Mutating an antibody against a LysR-family regulator

The target is a LysR-family regulatory helix-turn-helix protein from Acinetobacter bohemicus, or possibly one domain of it: MQLNALRYFVMVATTGSFAATAKHFQVPPSSVSRFISGLEQEIGQQLFYRNTRSVRLTEIGENTMSKLGMYLILLISLTSRLQVRVLV

The starting binder is an antibody Fv: VH: EVQLQQSGAELVRPGALVKLSCKASGFTSDTDQIHWVKQRPEQGLEWIGRIALLVGFAIYDPKFQGKASITADTSSNTAYLQLSSLTSEDTAVYYCARIYIKGLSAAMGYWGQGTSVTVSS VL: DIQMTQSPASLSVSVGETVTITCRASENINNLLAWYQQKQGKSPQLLVYAASSLFDGVPSRFSGSGSGTQYSLKINSLQSEDFGNYYCQHGDSDSPWTFGGGTKLEIK

A model of the two together, with the target as the first chain:
């Protein structure tokens, strides 16, 4: 699980926007989408419900966000290589 | 219960800068957002933008880019709206509102009492 | 940007009547529409979200309906406390959130 995928996940979850996340990290929107889809594939579960106008957390996404909340300050402030495992 | 407490009324001169505050109390989630809405006298509602409280990231209506700056203090659950280069067009009541998320839908579920800003020469 | 066209701009009606306020979006908004009530001198209050879902504590005489580009708020058996301004609003992930122009509901 890549640390950047978790950072993108948190940013999309809080802002509700792939475009804002891509702008914040100065990456193409396709990179944000690809990293999050890779995370979903690794877990075997969707983290977001999507339609043409809305992106919202699934129940698994809410659980993942809650578990990341225990490590969130470390992920943001330390910019470290810490790995966060999601057990679903 | 969820409550939003806004700062007091402001009387300011053109060209000045003002910073309004909105303190959220009650339950707080990692996906909380504060939205800011403008209402000029006897007119409708205009959405200014929103801020994701956890990460402190703001999203704006393009027409308020350069006029408005939205920030947050994570330690106090307080959002701020700063308005610069004030003109008579900025005379309005400014509301903050907390997001309500249900399924794929989001709306402004809880509103502060509003802060009146008057710009006069 | 998505434009919300709200009608009528004002209504003068009596207590006990049924009122319908409409909101037209410039494109399909997938039921991502809310209705707000604002009484004179007060903050707006959420009435309906997701086009048809009542917010907690809202009386059942309020109902929202519609899909695609056409949405309505209906108030059955109007009460004296229902007078004020009503706004529709669209919000999605990547567009500015937008309000309709408002409807002033006055007692006749």
């Amino acid at each position: 699980m890549q640390l950047n995928a978790l950072r993108y996940f948190v940013m999309v979850a809080t802002t509700g926007s792939f475009a804002a996340t891509a702008k914040h990290f100065q990456v193409p929107p396709s990179s944000v989408s690809r990293f999050i889809s890779g995370l979903e594939q690794e877990i075997g579960q969707q983290l977001f419900y999507r339609n043409t106008r809305s992106v919202r957390l699934t129940e698994i996404g809410e659980n993942t966000m809650s578990k990341l909340g225990m490590y969130l300050i470390l992920l943001i402030s330390l910019t470290s290589r810490l790995q966060v495992r999601v057990l679903v | 219960e969820v409550q939003l407490q806004q700062s007091g009324a402001e009387l300011v001169r053109p060209g000045a800068l003002v910073k309004l505050s909105c303190k959220a109390s009650g339950f707080t989630s990692d996906t909380d957002q504060i939205h800011w809405v403008k209402q000029r006298p006897e007119q409708g509602l205009e959405w200014i933008g929103r801020i994701a409280l956890l990460v402190g990231f703001a999203i704006y209506d393009p027409k308020f880019q350069g006029k408005a700056s939205i920030t947050a203090d994570t330690s106090s659950n307080t959002a701020y709206l700063q308005l610069s280069s004030l003109t008579s067009e900025d005379t309005a009541v400014y509301y903050c509102a907390r997001i309500y998320i249900k399924g794929l839908s989001a709306a402004m579920g809880y509103w502060g009492q509003g802060t009146s800003v008057t710009v006069s020469s | 940007d998505i434009q919300m066209t709200q009608s009528p701009a004002s209504l003068s009606v009596s207590v006990g009547e049924t009122v319908t306020i409409t909101c037209r979006a410039s494109e399909n908004i997938n039921n991502l529409l809310a209705w707000y009530q604002q009484k004179q001198g007060k903050s707006p209050q959420l009435l309906v979200y997701a086009a048809s879902s009542l917010f907690d504590g809202v009386p059942s005489r309020f109902s929202g309906s519609g899909s695609g580009t056409q949405y309505s708020l209906k108030i059955n058996s109007l009460q004296s406390e229902d007078f004020g301004n009503y706004y529709c609003q669209h919000g999605d992930s990547d567009s500015p959130w937008t309000f309709g122009g408002g409807t002033k509901l006055e007692i006749k």

Numbering runs sequentially along each chain. Binder residues are marked heavy or light, and all others belong to the target. Structures and outcomes alike are computed, so every change in binding is a prediction rather than a measurement.

The site combines helices and loops. Heavy CDR-H1 and CDR-H2 lie against helical residues including M11, T14, T15, H24 and M65. Heavy CDR-H3 meets the loop running through Y49, S54 and R56, and the light chain gathers around R53 in that same loop. Each mutant is compared with the baseline, the best design so far.

1. Q: What do heavy Q33→L in CDR-H1 and heavy F57→L in CDR-H2 do? A: Predicted binding is much weaker, and the baseline stays. Heavy Q33 hydrogen-bonds to the backbone of T14 and T15, which a leucine side chain cannot do. Heavy F57 spreads its ring over M11, T15, A20 and H24, where leucine offers less surface. Either loss could matter, but the mutant cannot be placed reliably on the target.

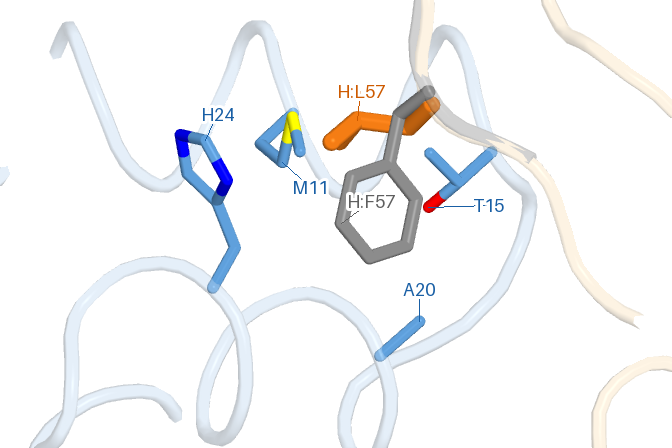
Heavy F57→L, overlaid on the baseline pose, with the old side chain gray, the new one orange and target M11, T15, A20 and H24 blue. Throughout, dashed lines are the polar contacts of just the one model drawn; some don't hold up in repeat predictions, and the text doesn't count them.

2. Q: How does heavy T31→S fare with light S93→Y in CDR-L3? A: The pair is predicted to be severely damaging and is dropped. Heavy T31 only grazes A13, T14 and L57, while light S93 bonds backbone to backbone with R53. A bulky tyrosine might prevent that close approach, though there is no dependable mutant structure to confirm it.

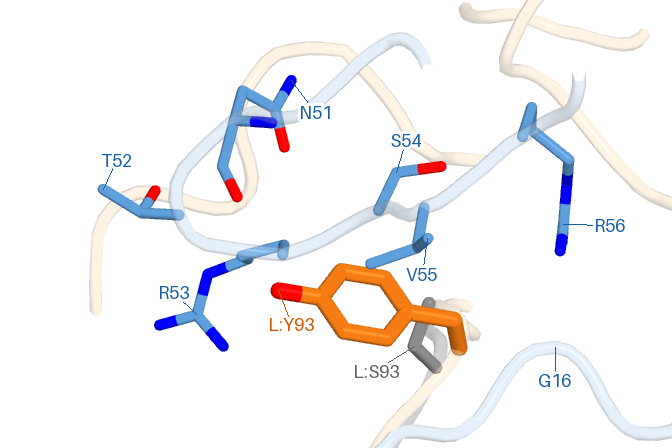
Light S93→Y, overlaid on the baseline pose, beside target G16 and the loop from N51 to R56.

3. Q: What if light S93→V comes with heavy L104→G in CDR-H3? A: Predicted affinity is far lower, so neither is kept. Heavy L104 rests on Y49 and S54 and bonds to S54 through its backbone. Glycine removes the side chain and may loosen the loop, while branched valine may crowd the light chain's backbone bond to R53. The mutant's placement is uncertain, so both ideas remain inferences.

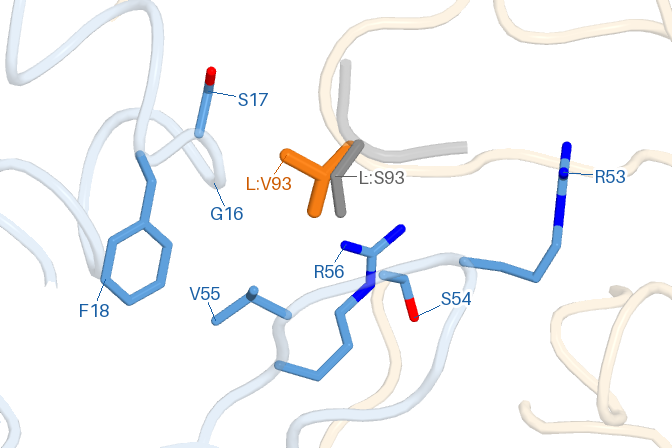
Light S93→V among target G16, S17, F18 and the stretch from R53 to R56.

4. Q: What follows from heavy T31→V and heavy L104→T? A: They are predicted to be tolerated, with about the same binding, and the baseline is retained. Heavy V31 settles against A13, which threonine only brushed. Heavy T104 gives up packing on S54 but keeps the Y49 contact and the backbone bond to S54. Leucine thus seems dispensable here, although a gain and a loss could be cancelling.

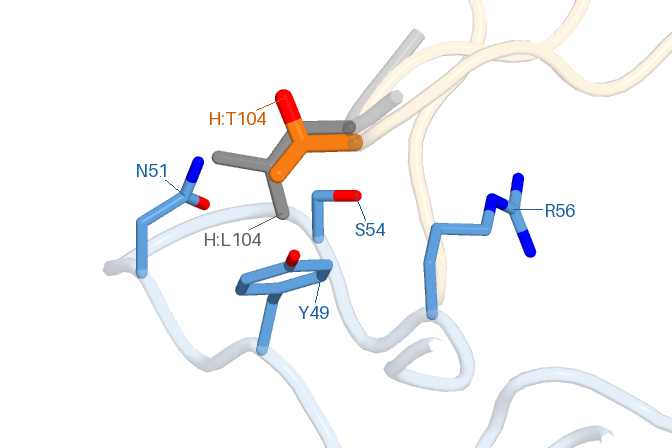
Heavy L104→T with target Y49, N51, S54 and R56.

5. Q: How does the design respond to light L32→W in CDR-L1 and light D92→E in CDR-L3? A: Predicted binding is far weaker, and both are discarded. The original residues both press against R53, and light D92 forms a salt bridge with it. Glutamate keeps the charge but reaches farther, and tryptophan adds considerable bulk. They may spoil the fit around the arginine, but no trustworthy pose emerges to show how.

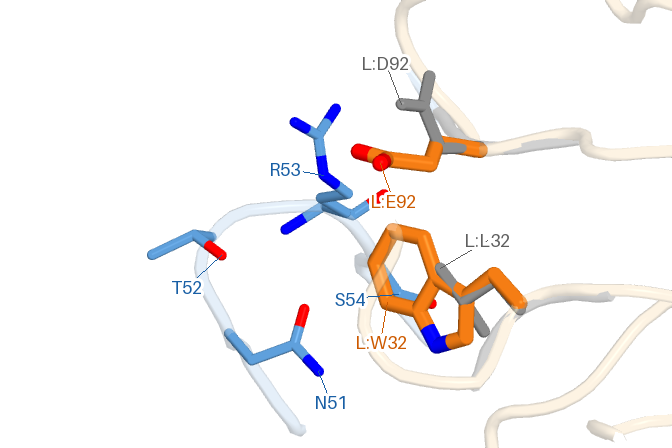
Light L32→W and light D92→E, overlaid on the baseline pose, near target N51, T52, R53 and S54.

6. Q: What about heavy L54→N in CDR-H2 with light N28→D in CDR-L1? A: This is predicted to be highly damaging, leaving the baseline in place. Heavy L54 leans on T14, a contact that polar asparagine may serve poorly. Light N28 bonds to R53 through its backbone, which aspartate could also do. With the mutant's binding mode unresolved, the cause stays open.

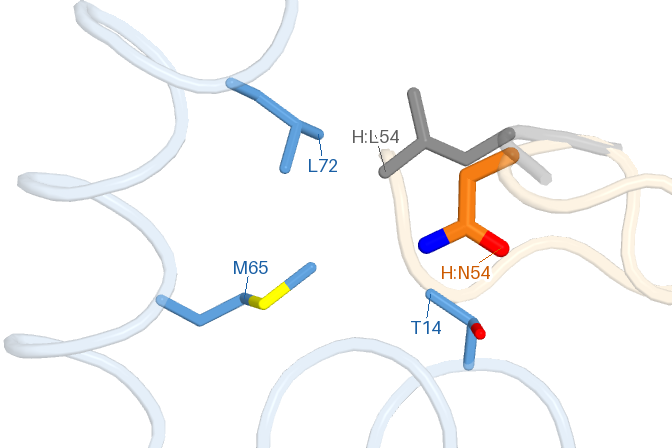
Heavy L54→N, superimposed on the baseline pose, with target T14, M65 and L72.

7. Q: What is the effect of heavy G103→I in CDR-H3 plus light E27→T in CDR-L1? A: Predicted affinity is much lower, and the mutant is set aside. Light E27 forms a salt bridge with R53 that short, neutral threonine cannot replace. Heavy G103 hardly meets R56, but isoleucine could restrict the loop's shape. No reliable complex is available to separate these possibilities.

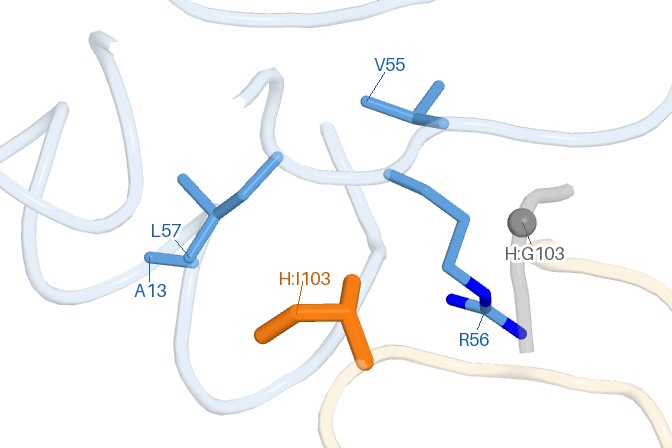
Heavy G103→I, superimposed on the baseline pose, with target A13, V55, R56 and L57.

8. Q: Where do heavy D30→Y in CDR-H1 and heavy L104→P lead? A: Predicted binding is stronger, and this becomes the baseline. Heavy D30 touched only M65, whereas tyrosine lies along M65, S66, G69 and I73 and hydrogen-bonds to the M70 backbone. Heavy P104 loses packing on S54 but retains the backbone bond and the Y49 contact. Elsewhere, heavy L54 gains V84, heavy V55 gains V88 and light L32 gains S54. Broader helix coverage and a stiffer CDR-H3 could both contribute.

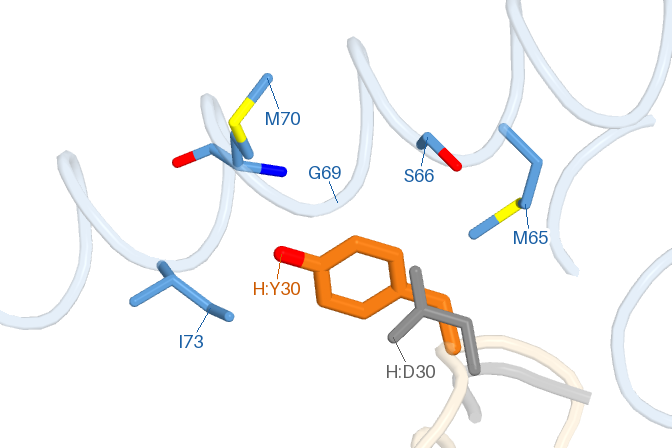
Heavy D30→Y with target M65, S66, G69, M70 and I73.

9. Q: How do heavy F57→Y and, in CDR-H3, heavy I101→V compare? A: Together they are predicted to be advantageous, and both join the baseline. Heavy Y57 keeps an aromatic ring on M11, T15 and H24 but no longer lies against A20. Heavy position 101 only skims R56 before and after. The contacts do not explain the gain.

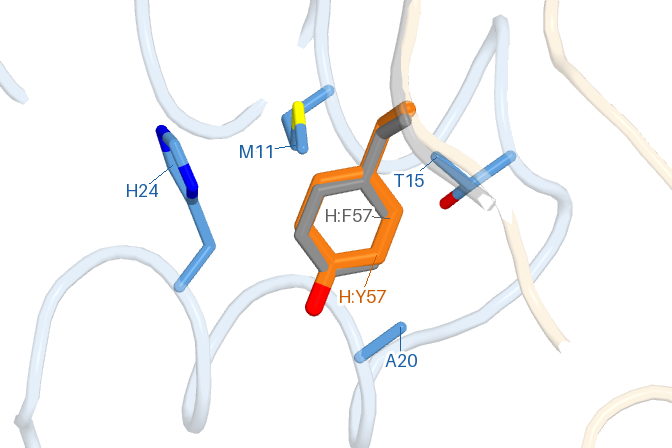
Heavy F57→Y with target M11, T15, A20 and H24.

10. Q: What happens with heavy G56→S in CDR-H2 and light I29→V in CDR-L1? A: Predicted affinity is essentially unchanged, and neither is adopted. Old and new residues alike make only glancing contact, heavy position 56 with R85 and light position 29 with R53. Such modest changes at the margins probably alter little that the target meets.

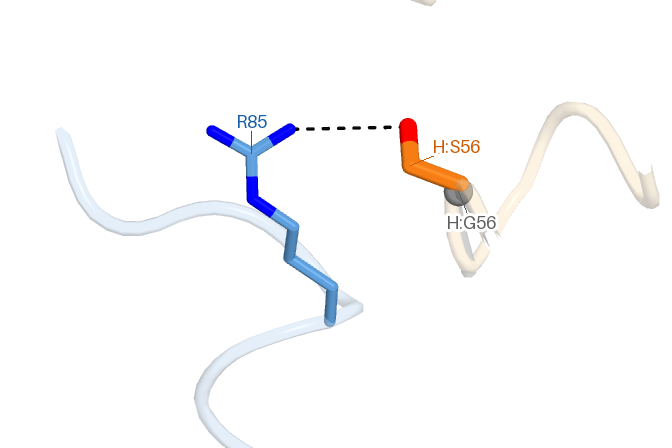
Heavy G56→S beside target R85.

11. Q: What comes of heavy Y30→D and heavy Y57→F, which restore the starting residues? A: Predicted binding is weaker, so the tyrosines stay. Heavy D30 holds only M65, giving up S66, G69 and M70, including the backbone bond. Heavy F57 regains A20, while heavy L54 and heavy V55 lose V84 and V88. At least one tyrosine appears to help; the contacts point toward heavy Y30, but this mutant does not isolate it.

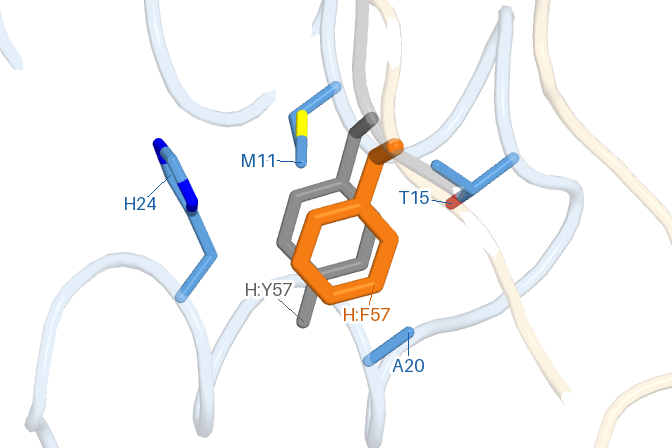
Heavy Y57→F with target M11, T15, A20 and H24.

12. Q: How does heavy P104→I fare alongside light N30→T in CDR-L1? A: Predicted affinity is lower, and the baseline holds. Heavy I104 adds packing on R50, S54 and V55, and light T30 hydrogen-bonds to N51 in place of T52. Light S93 gains bonds to the backbone of G16 and V55, but heavy V55 loses V88 and light L32 loses S54. The contacts give no clear explanation, a reminder that added contact need not improve a design.

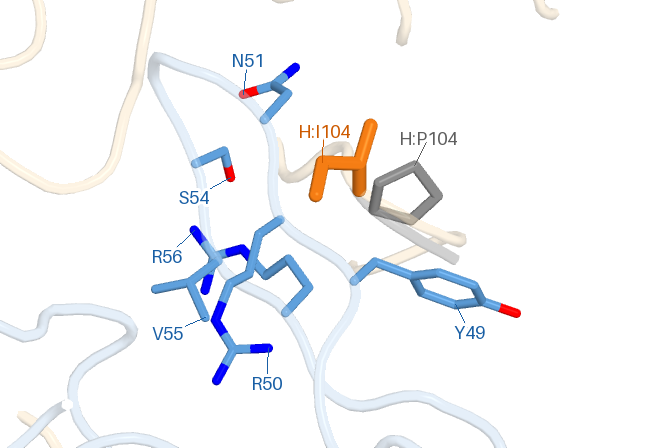
Heavy P104→I with target Y49, R50, N51, S54, V55 and R56.

13. Q: What do heavy G103→P and light L32→Y bring? A: They are predicted to be very damaging and are not carried forward. Proline sits against Y49, which glycine only brushed, and light Y32 contacts R53 and S54 as leucine did. Light S93 again gains bonds to the backbone of G16 and V55, while heavy L54 and heavy V55 lose V84 and V88. Extra bulk at the target loop may unsettle the distant helical patch.

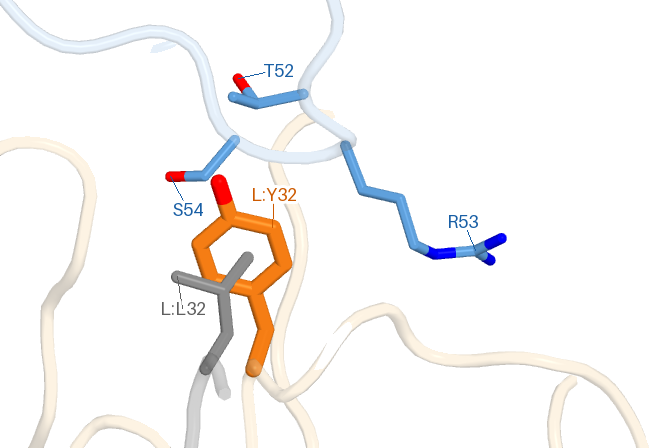
Light L32→Y with target T52, R53 and S54.

14. Q: What if heavy V55→Y in CDR-H2 is paired with heavy V101→A? A: Predicted binding is much weaker, and both valines remain. Heavy Y55 keeps M11 and T14 and reaches V10, but loses V88. Heavy L54 also loses V84, and heavy Y30 loses S66. Heavy position 101 scarcely reaches R56 either way. The large ring may displace its neighbours, though alanine could also deprive CDR-H3 of support.

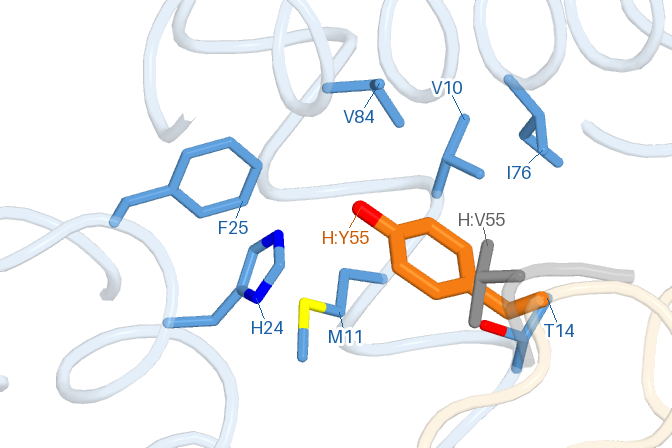
Heavy V55→Y among target residues including V10, M11, T14 and V84.

15. Q: What results from heavy I99→L in CDR-H3 with light N30→Q? A: Predicted affinity is higher, making this the new baseline. Light N30 hydrogen-bonded to T52, whereas the longer glutamine bonds to the R53 backbone and packs against that residue. Heavy position 99 stays at the fringe of R56. Closer engagement of R53 is a plausible reason, though leucine may help indirectly.

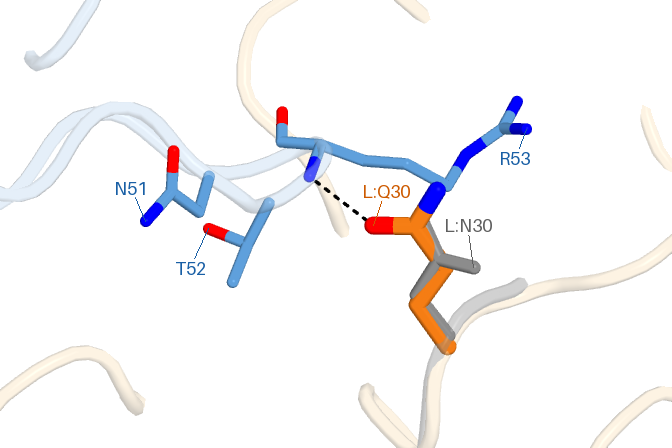
Light N30→Q with target N51, T52 and R53.

16. Q: How do heavy A52→Q in CDR-H2 and light D94→S in CDR-L3 affect the design? A: Predicted binding is far weaker, and the baseline is unchanged. Heavy A52 nestles against T14 and T15, but glutamine finds no stable contact, and the binder shifts. Heavy Q33 loses its bonds to their backbone, and heavy T31 trades A13 for L57. Light S94 packs against S17, which aspartate only grazed, heavy Y57 gains T14, and heavy P104 gains a backbone bond to R56. Glutamine may simply be too large for alanine's place.

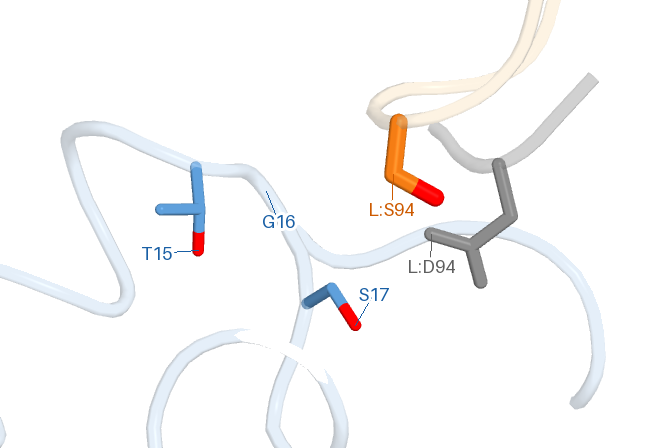
Light D94→S, with the baseline binder overlaid on the mutant's pose, near target T15, G16 and S17.

The best design overall is mutant 15, with a confidently modelled interface and far stronger predicted binding than the start. It carries heavy D30→Y, F57→Y, I99→L, I101→V and L104→P, plus light N30→Q.

Its sequence is: VH: EVQLQQSGAELVRPGALVKLSCKASGFTSYTDQIHWVKQRPEQGLEWIGRIALLVGYAIYDPKFQGKASITADTSSNTAYLQLSSLTSEDTAVYYCARLYVKGPSAAMGYWGQGTSVTVSS VL: DIQMTQSPASLSVSVGETVTITCRASENIQNLLAWYQQKQGKSPQLLVYAASSLFDGVPSRFSGSGSGTQYSLKINSLQSEDFGNYYCQHGDSDSPWTFGGGTKLEIK

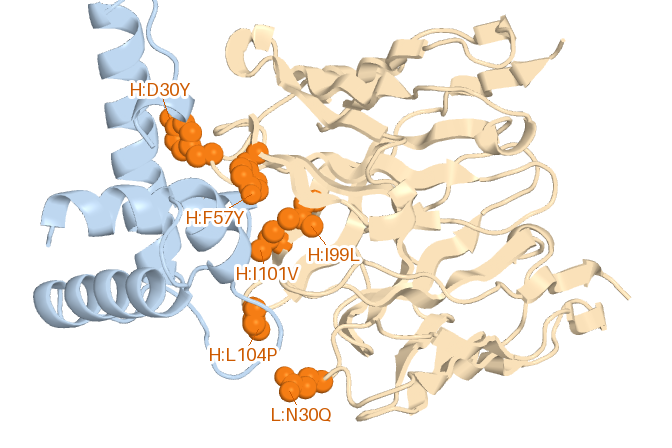
The final complex, with the target pale blue, the binder pale orange and side chains that differ from the start as orange spheres.

What does this target want from a binder? Because the mutations come in pairs, preferences at single positions are inferred. On the helices, the predictions favor tyrosines at heavy 30, along M65 to M70, and heavy 57, over M11, T15 and H24. Around T14 and T15 they favor small heavy A52, with heavy Q33 and heavy R50 donating hydrogen bonds to the target backbone. Aliphatic heavy L54 and heavy V55 extend this patch to V84 and V88.

At the loop, the predictions favor surrounding R53 with acidic light E27 and light D92, the amide of light Q30, moderately sized light L32, and backbone bonds from light N28 and light S93. Heavy 104 suits a compact side chain, such as proline, that touches Y49 while its backbone bonds to S54. The changes to avoid are added bulk at heavy 52, 55 and 103 or light 32 and 93, and removal of the polar groups that meet R53 and the T14–T15 backbone.